The target is a LamG domain-containing protein from an unclassified Streptomyces.

Target sequence: MANEPPDEPASNASATAAAPGPPVVPGPTRWTGLGGLDPAEPWTVSGWVRTTGRTSDQVLLGSKVGALKLQQWGTGKVGFTLYGAADHSFDYTLPLNQWVQLTWVTEPGRTTLYANGERVGTVDASIPLPLRSIGTEKAGLRGDLDEVTTWDEALSPEQVQADYAHDDR

Starting binder sequence: DEGNILLPKDKVVAVLEVLERRMHGYDEVKSNLKNVRKEVAALSSDSLTFAEYKKIASKYPKAEAFSEAVLDEALQ

Predicted complex (target, then binder):
């Protein structure tokens, strides 16, 4: 069971050119919480979370445009929202009081969710990266968050798994 | 009150163009954003208040949801 929270973002190890090795996980891009309206496409966001309560709507990361959610309005599932337009859900309910690494990998028009490095599902929609806040006033986080890591690219399934596996705590 | 904040028209138009490009697969959202952009661009003044912006946006519900994002970005 590898569900302890990490202290640091994924490693930025470099592979040598001499031999094929395990997937190289790119180093994270900066996290400022103020990504504006023109962050990179595609993108990946990873975070270790432990929710301690259920609410009608629980945002992990938000902006004025959309949100990544631990608990989507209506479904209670992990998902994401484009405000005023669409609430999306994956078929995954975040367990209470357990650390889980969630990873959203986006390409324009497509978002894939991973939990603890394993693919949960894909929704044929995307949103701009929501880096304005952790939680929101009306749909705040109920629990703990450790390490939010961002990339300005869509990590492959193998890279997502490698990132999870490198968080050995 | 935010409604009295004065916004440069050209910045509002530019922000709306960025939002339009980012709304992959949300055709009604894109159409609403385009309509707001066209109405803002048609104003004779070089600026508008946020209250005036919201009046335009209220005609287009799928764009209205982004009015605070437009405010924040147009001031940068």
């Amino acid at each position: 069971m590898a569900n302890e929270p990490p202290d640091e973002p994924a490693s930025n190890a470099s592979a040598t050119a001499a031999a094929p090795g395990p997937p190289v996980v790119p180093g994270p891009t900066r996290w400022t919480g103020l990504g504006g309206l023109d962050p990179a496409e595609p993108w990946t966001v990873s975070g270790w979370v432990r929710t301690t309560g259920r609410t009608s709507d629980q945002v992990l990361l938000g902006s004025k445009v959309g949100a990544l959610k631990l608990q989507q309005w209506g479904t209670g599932k992990v998902g994401f929202t484009l405000y005023g337009a669409a609430d999306h859900s994956f078929d995954y309910t975040l367990p209470l009081n357990q650390w889980v690494q969630l990873t959203w990998v986006t390409e324009p028009g497509r978002t894939t969710l991973y939990a603890n490095g394993e693919r949960v599902g894909t929704v044929d929609a995307s949103i701009p990266l929501p880096l304005r806040s952790i939680g929101t006033e009306k749909a705040g986080l109920r629990g703990d968050l450790d390490e939010v890591t961002t990339w300005d690219e869509a990590l492959s399934p193998e890279q997502v798994q490698a990132d999870y596996a490198h968080d050995d705590r | 009150d935010e409604g009295n904040i004065l916004l440069p028209k050209d910045k509002v138009v530019a922000v709306l163009e960025v939002l339009e490009r980012r709304m992959h697969g949300y055709d009604e959202v894109k159409s609403n954003l385009k309509n707001v952009r066209k109405e803002v661009a048609a104003l004779s003044s070089d600026s508008l208040t946020f209250a005036e912006y919201k009046k335009i946006a209220s005609k287009y519900p799928k764009a209205e949801a982004f009015s605070e994002a437009v405010l924040d970005e147009a001031l940068q």

All structures and binding outcomes here are predictions from a modeled interface, not measurements.

## Design 1

Problem: Binder Arg22, in helix 1, forms salt bridges with target Asp38 and Glu41 and a hydrogen bond to the Pro39 backbone. State how Arg22Lys alters the predicted interaction.

Solution: The predicted interaction is enhanced, and this becomes the running best. Lys22 gives up Asp38, keeps the Glu41 and Pro39 bonds, and packs against target Pro39 and Pro128. A less bulky side chain may fit better beside these prolines.

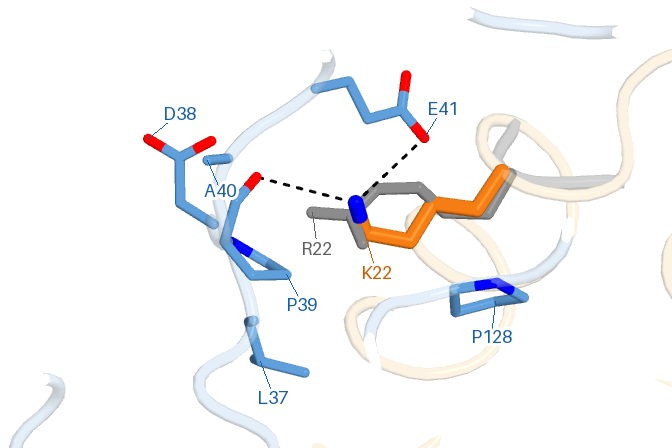
Arg22Lys near target Asp38, Pro39, Glu41 and Pro128, with the old side chain gray, the new one orange and target residues blue. Throughout, dashed lines are the polar contacts of just the one model drawn; the text counts only contacts that most of the models share.

## Design 2

Problem: Binder Ser45 lies in a loop without lasting target contact. Rank Ser45Lys against the running best: which is predicted to bind more strongly?

Solution: Neither; they look equivalent, so Ser45 stays. The lysine also finds no steady partner, which probably makes its charge unimportant.

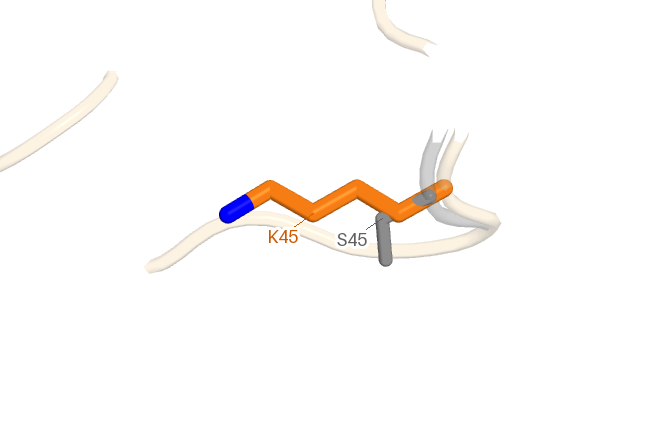
Ser45Lys, with no target residue close enough to draw.

## Design 3

Problem: Binder Val18 grazes target Leu37, Glu73 in helix 4 packs against it, and Lys22 engages Pro39, Glu41 and Pro128. True or false: Val18Asp/Lys22Ser/Glu73Leu changes predicted binding very little.

Solution: False; predicted binding deteriorates sharply, and the changes are dropped. Ser22 retains only Pro128. However, Asp18 packs against Leu37, Leu73 against Gly36 and Leu37, and binder Tyr26 against target Ser126. These mixed shifts do not clearly explain the loss.

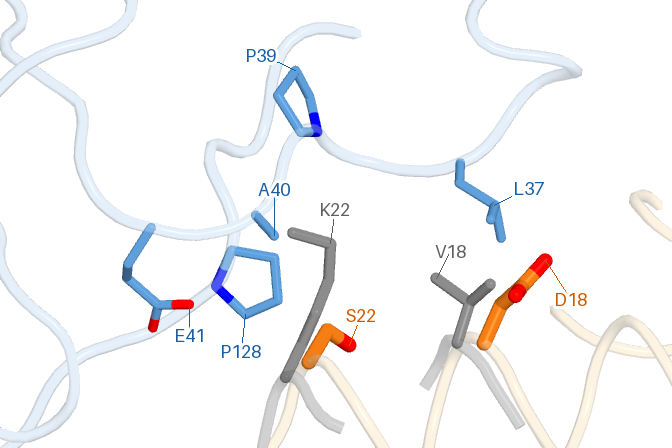
Lys22Ser and Val18Asp near target Leu37, Pro39, Glu41 and Pro128.

## Design 4

Problem: Binder Val15 and Leu19, in helix 1, lightly touch target Leu37 and Val65 respectively, while Asp72 forms a salt bridge with target Lys64. Estimate whether Val15Asn/Leu19Ser/Asp72Ile improves, impairs or maintains binding.

Solution: It likely impairs binding severely and is discarded. The binder cannot be placed reliably on the target. Isoleucine cannot pair with Lys64, and two newly polar residues may loosen the binder's own packing.

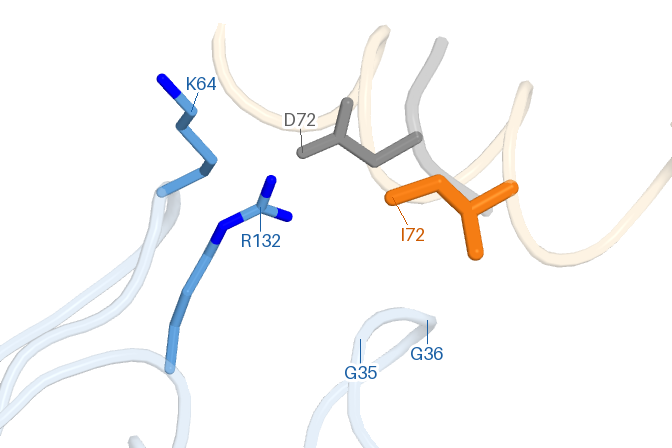
Asp72Ile near target Gly35, Gly36, Lys64 and Arg132.

## Design 5

Problem: Binder Lys22 pairs with target Glu41, and Lys62 hydrogen-bonds to the target's Gly84 backbone. Binder Tyr26, in a loop, rests on target Leu82 and hydrogen-bonds to His88 and the Ser126 backbone. Does Lys22Leu/Tyr26Asp/Lys62Leu reduce predicted affinity?

Solution: Yes, predicted affinity falls steeply, so the running best stands. No dependable binding arrangement emerges. Leucine side chains cannot hydrogen-bond, and aspartate lacks tyrosine's reach and ring; any of these could contribute.

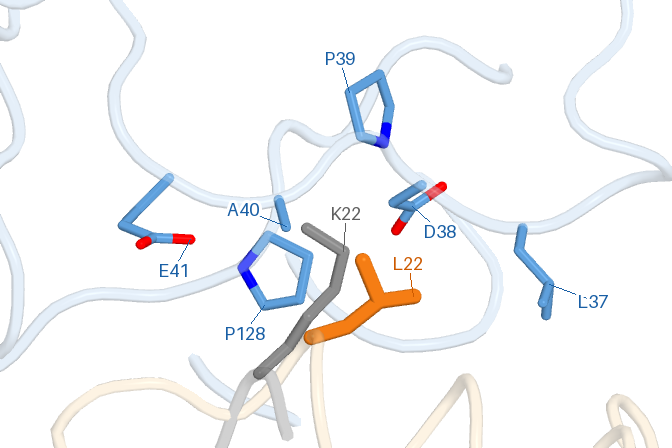
Lys22Leu near target Asp38, Pro39, Glu41 and Pro128.

## Design 6

Problem: Binder Lys22 binds target Pro39 and Glu41, Tyr26 engages Leu82, His88 and Ser126, and Ala65 brushes Lys64, Tyr83 and Gly84. State how Lys22Arg/Tyr26Phe/Ala65Gly alters the predicted interaction.

Solution: The predicted interaction is greatly diminished, and nothing is kept. The binder's position becomes uncertain. Arg22 was accommodated at the start, so suspicion falls on the missing tyrosine hydroxyl or on glycine loosening helix 4.

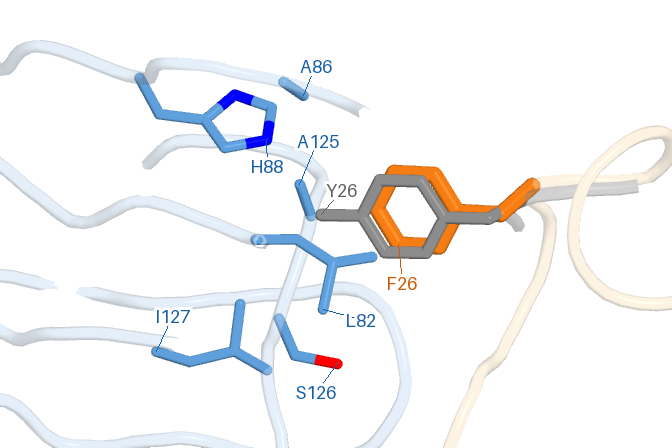
Tyr26Phe laid onto the earlier design's pose, near target Leu82, His88 and Ser126.

## Design 7

Problem: Binder Tyr26 contacts target Leu82, His88 and Ser126, while Ala69 packs against Lys64 and Glu73 against Leu37. Rank Tyr26Met/Ala69Arg/Glu73Asp against the running best for predicted binding.

Solution: The running best is predicted to bind far more strongly and stays. The variant has no trustworthy placement. Methionine lacks tyrosine's hydroxyl, and arginine may crowd or repel target Lys64, though neither effect is isolated.

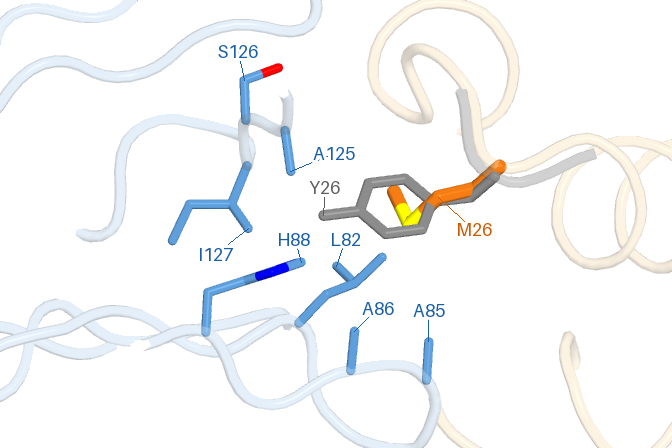
Tyr26Met laid onto the earlier design's pose, near target Leu82, His88 and Ser126.

## Design 8

Problem: In helix 4, binder Phe66 packs against target Val65 and Leu82, Glu68 skims Lys64, and Glu73 rests on Leu37. True or false: Phe66Tyr/Glu68Arg/Glu73Ala changes predicted binding very little.

Solution: False; predicted binding deteriorates badly, and the variant is set aside. No convincing complex forms. A hydroxyl may suit the hydrophobic Val65 patch poorly, arginine may repel Lys64, and alanine may fall short of Leu37.

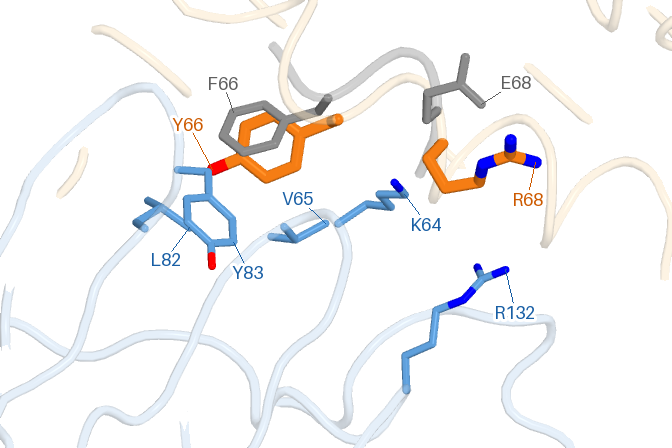
Phe66Tyr and Glu68Arg near target Lys64, Val65 and Leu82.

## Design 9

Problem: Binder Lys22 pairs with target Glu41, Tyr26 hydrogen-bonds to His88 and Ser126, and Lys62 to Gly84. Estimate whether Lys22Glu/Tyr26Arg/Lys62Arg improves, impairs or maintains binding.

Solution: It likely impairs binding heavily and is not adopted. The modeled placement is unreliable. Glu22 would bring negative charge toward target Glu41, and Arg26 may not reproduce tyrosine's fit on Leu82.

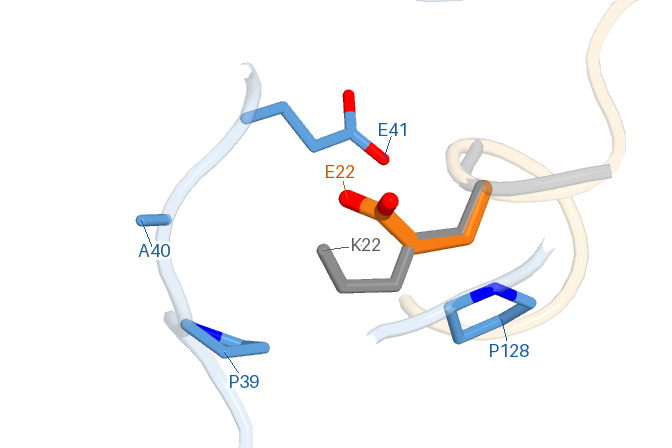
Lys22Glu laid onto the earlier design's pose, near target Pro39, Ala40, Glu41 and Pro128.

## Design 10

Problem: Binder Leu71, in helix 4, makes no sustained target contact. Does Leu71Ile reduce predicted affinity?

Solution: Yes, it reduces predicted affinity, so Leu71 remains. Ile71 has no steady contact either, leaving the result unexplained by the interface. Isoleucine branches near the backbone and might disturb the binder's own packing.

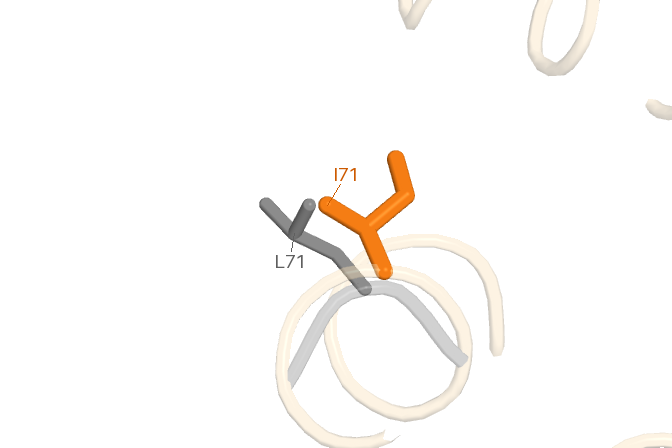
Leu71Ile, with no target residue near enough to show.

## Design 11

Problem: Binder Arg21 has no stable target partner. His24 hydrogen-bonds to target Glu41 and packs against it and Pro108, while Tyr26 engages Leu82, His88 and Ser126. State how Arg21Lys/His24Leu/Tyr26Asn alters the predicted interaction.

Solution: The predicted interaction is much diminished, and the running best is retained. The binder finds no well-defined position. Asparagine is probably too short to span tyrosine's partners, although the other changes may contribute.

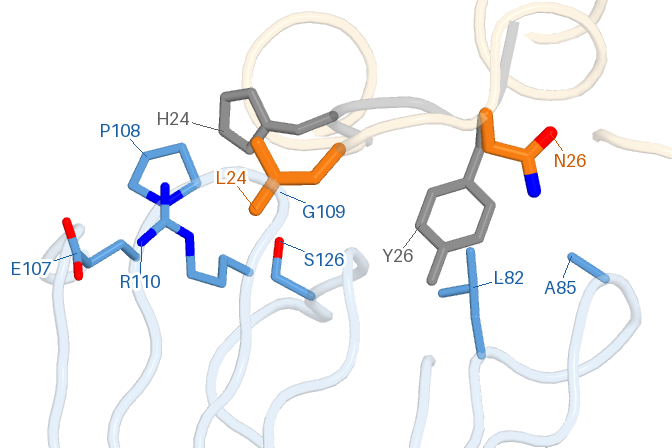
Tyr26Asn and His24Leu laid onto the earlier design's pose, near target Leu82, Pro108 and Ser126.

## Design 12

Problem: Binder Lys62, in helix 4, hydrogen-bonds to the backbone of target Gly84. Rank Lys62Ser against the running best for predicted binding.

Solution: The running best is predicted to bind more strongly, so Lys62 stays. Ser62 only grazes Gly84, suggesting that a long side chain is needed to reach this target loop.

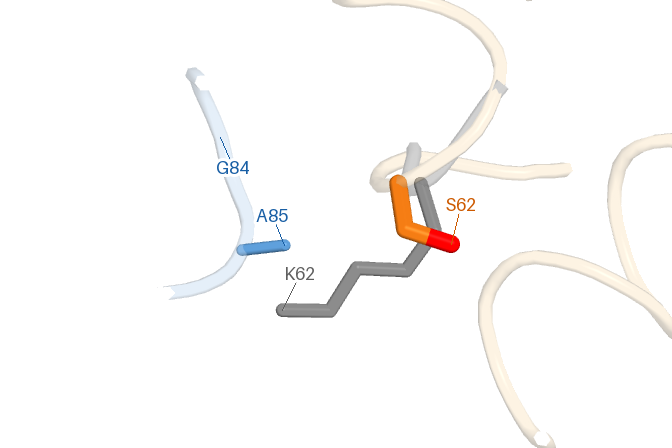
Lys62Ser near target Gly84 and Ala85.

## Design 13

Problem: Binder Val18 brushes target Leu37, Lys22 engages Pro39, Glu41 and Pro128, and Ser67 in helix 4 has no steady contact. True or false: Val18Asp/Lys22Ser/Ser67Thr changes predicted binding very little.

Solution: False; predicted binding improves, giving a new running best. Asp18 skims Leu37, Ser22 lightly touches Ala40, Glu41 and Pro128, and Thr67 still has no steady partner. Binder Met23 gains packing with target Pro128, Glu68 with Lys64, and Gln76 with Gly35, while His24 loses Glu41 and Ala69 loses Lys64.

The binder may be settling differently. Design 3 shares the first two changes, so their effect evidently depends on what accompanies them.

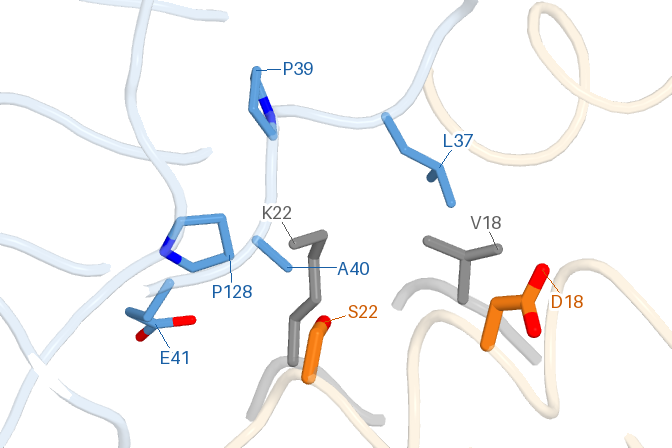
Lys22Ser and Val18Asp beside target Leu37, Ala40, Glu41 and Pro128.

## Design 14

Problem: Binder Val15 and Glu73 now pack against target Leu37, Glu73 also hydrogen-bonds to the Gly36 backbone, and Phe66 rests on Val65 and Leu82. Estimate whether Val15Ser/Phe66Leu/Glu73Leu improves, impairs or maintains binding.

Solution: It likely improves binding, and all three changes are carried forward. Ser15 leaves Leu37, Leu66 keeps only Val65, and Leu73 packs against Gly36 and Leu37. Binder Asp18 presses onto Leu37, while Met23 and Gln76 lose their recently gained packing.

Leucine plausibly suits the nonpolar surface at Leu37, but Leu73 also appears in design 3, so any benefit seems to depend on context.

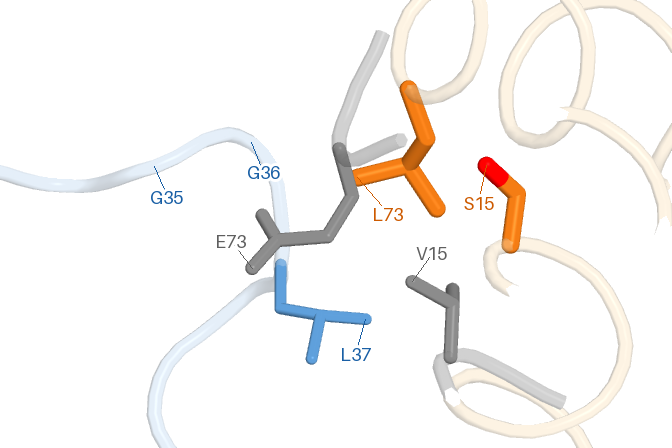
Glu73Leu and Val15Ser near target Gly35, Gly36 and Leu37.

## Design 15

Problem: Binder Glu68 now packs against target Lys64 and forms a salt bridge with it. Does Glu68Asp reduce predicted affinity?

Solution: No, it leaves predicted affinity about as is, and Glu68 stays. The shorter Asp68 keeps the packing without the salt bridge, and binder Lys62 loses its hydrogen bond to target Gly84. Neither bond seems decisive in this setting.

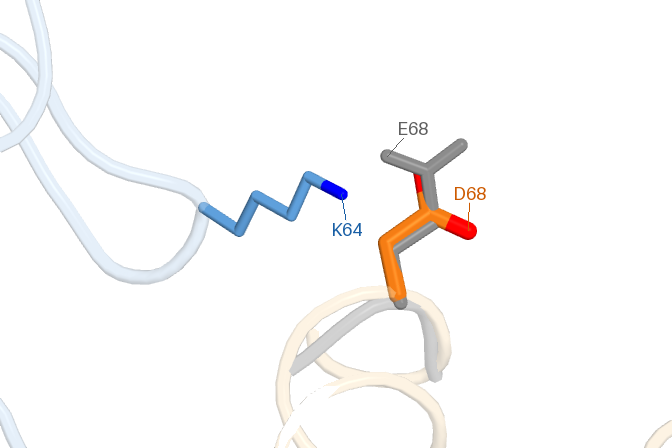
Glu68Asp beside target Lys64.

## What the predictions favor

Design 14 is the best overall, with a confidently modeled interface and far better predicted binding than the start. It carries Val15Ser/Val18Asp/Arg22Ser/Phe66Leu/Ser67Thr/Glu73Leu.

Final binder sequence: DEGNILLPKDKVVASLEDLERSMHGYDEVKSNLKNVRKEVAALSSDSLTFAEYKKIASKYPKAEALTEAVLDLALQ

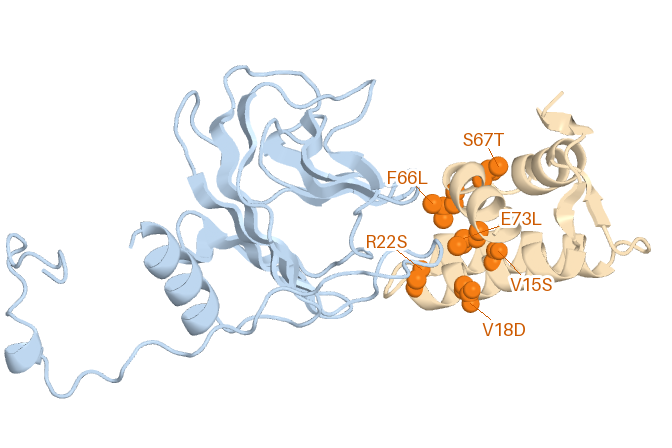
The final complex, target pale blue and binder pale orange, with side chains that differ from the start as orange spheres.

The predictions favor keeping binder Tyr26, which packs on target Leu82 and hydrogen-bonds to His88 and the Ser126 backbone. Every design replacing it fares far worse, though always with other changes present. Beside it, binder Met23 supplies nonpolar packing against target Leu82, and His24 rests on Pro108.

Binder Asp18, Leu19 and Leu73 cover target Leu37, with Gln76 hydrogen-bonding to the neighboring Gly36 backbone. Hydrophobic Leu66 suits target Val65, and the long Lys62 reaches Gly84 and Ala85. Target Lys64 is well served by an acid at binder position 68 and a small residue at 69. Position 22 needs no salt bridge, since serine serves in the final combination.

The predictions disfavor serine at binder position 62 and isoleucine at 71. Less certainly, they warn against arginine facing target Lys64, glutamate facing Glu41, glycine at binder position 65, and losing Leu19 or Asp72.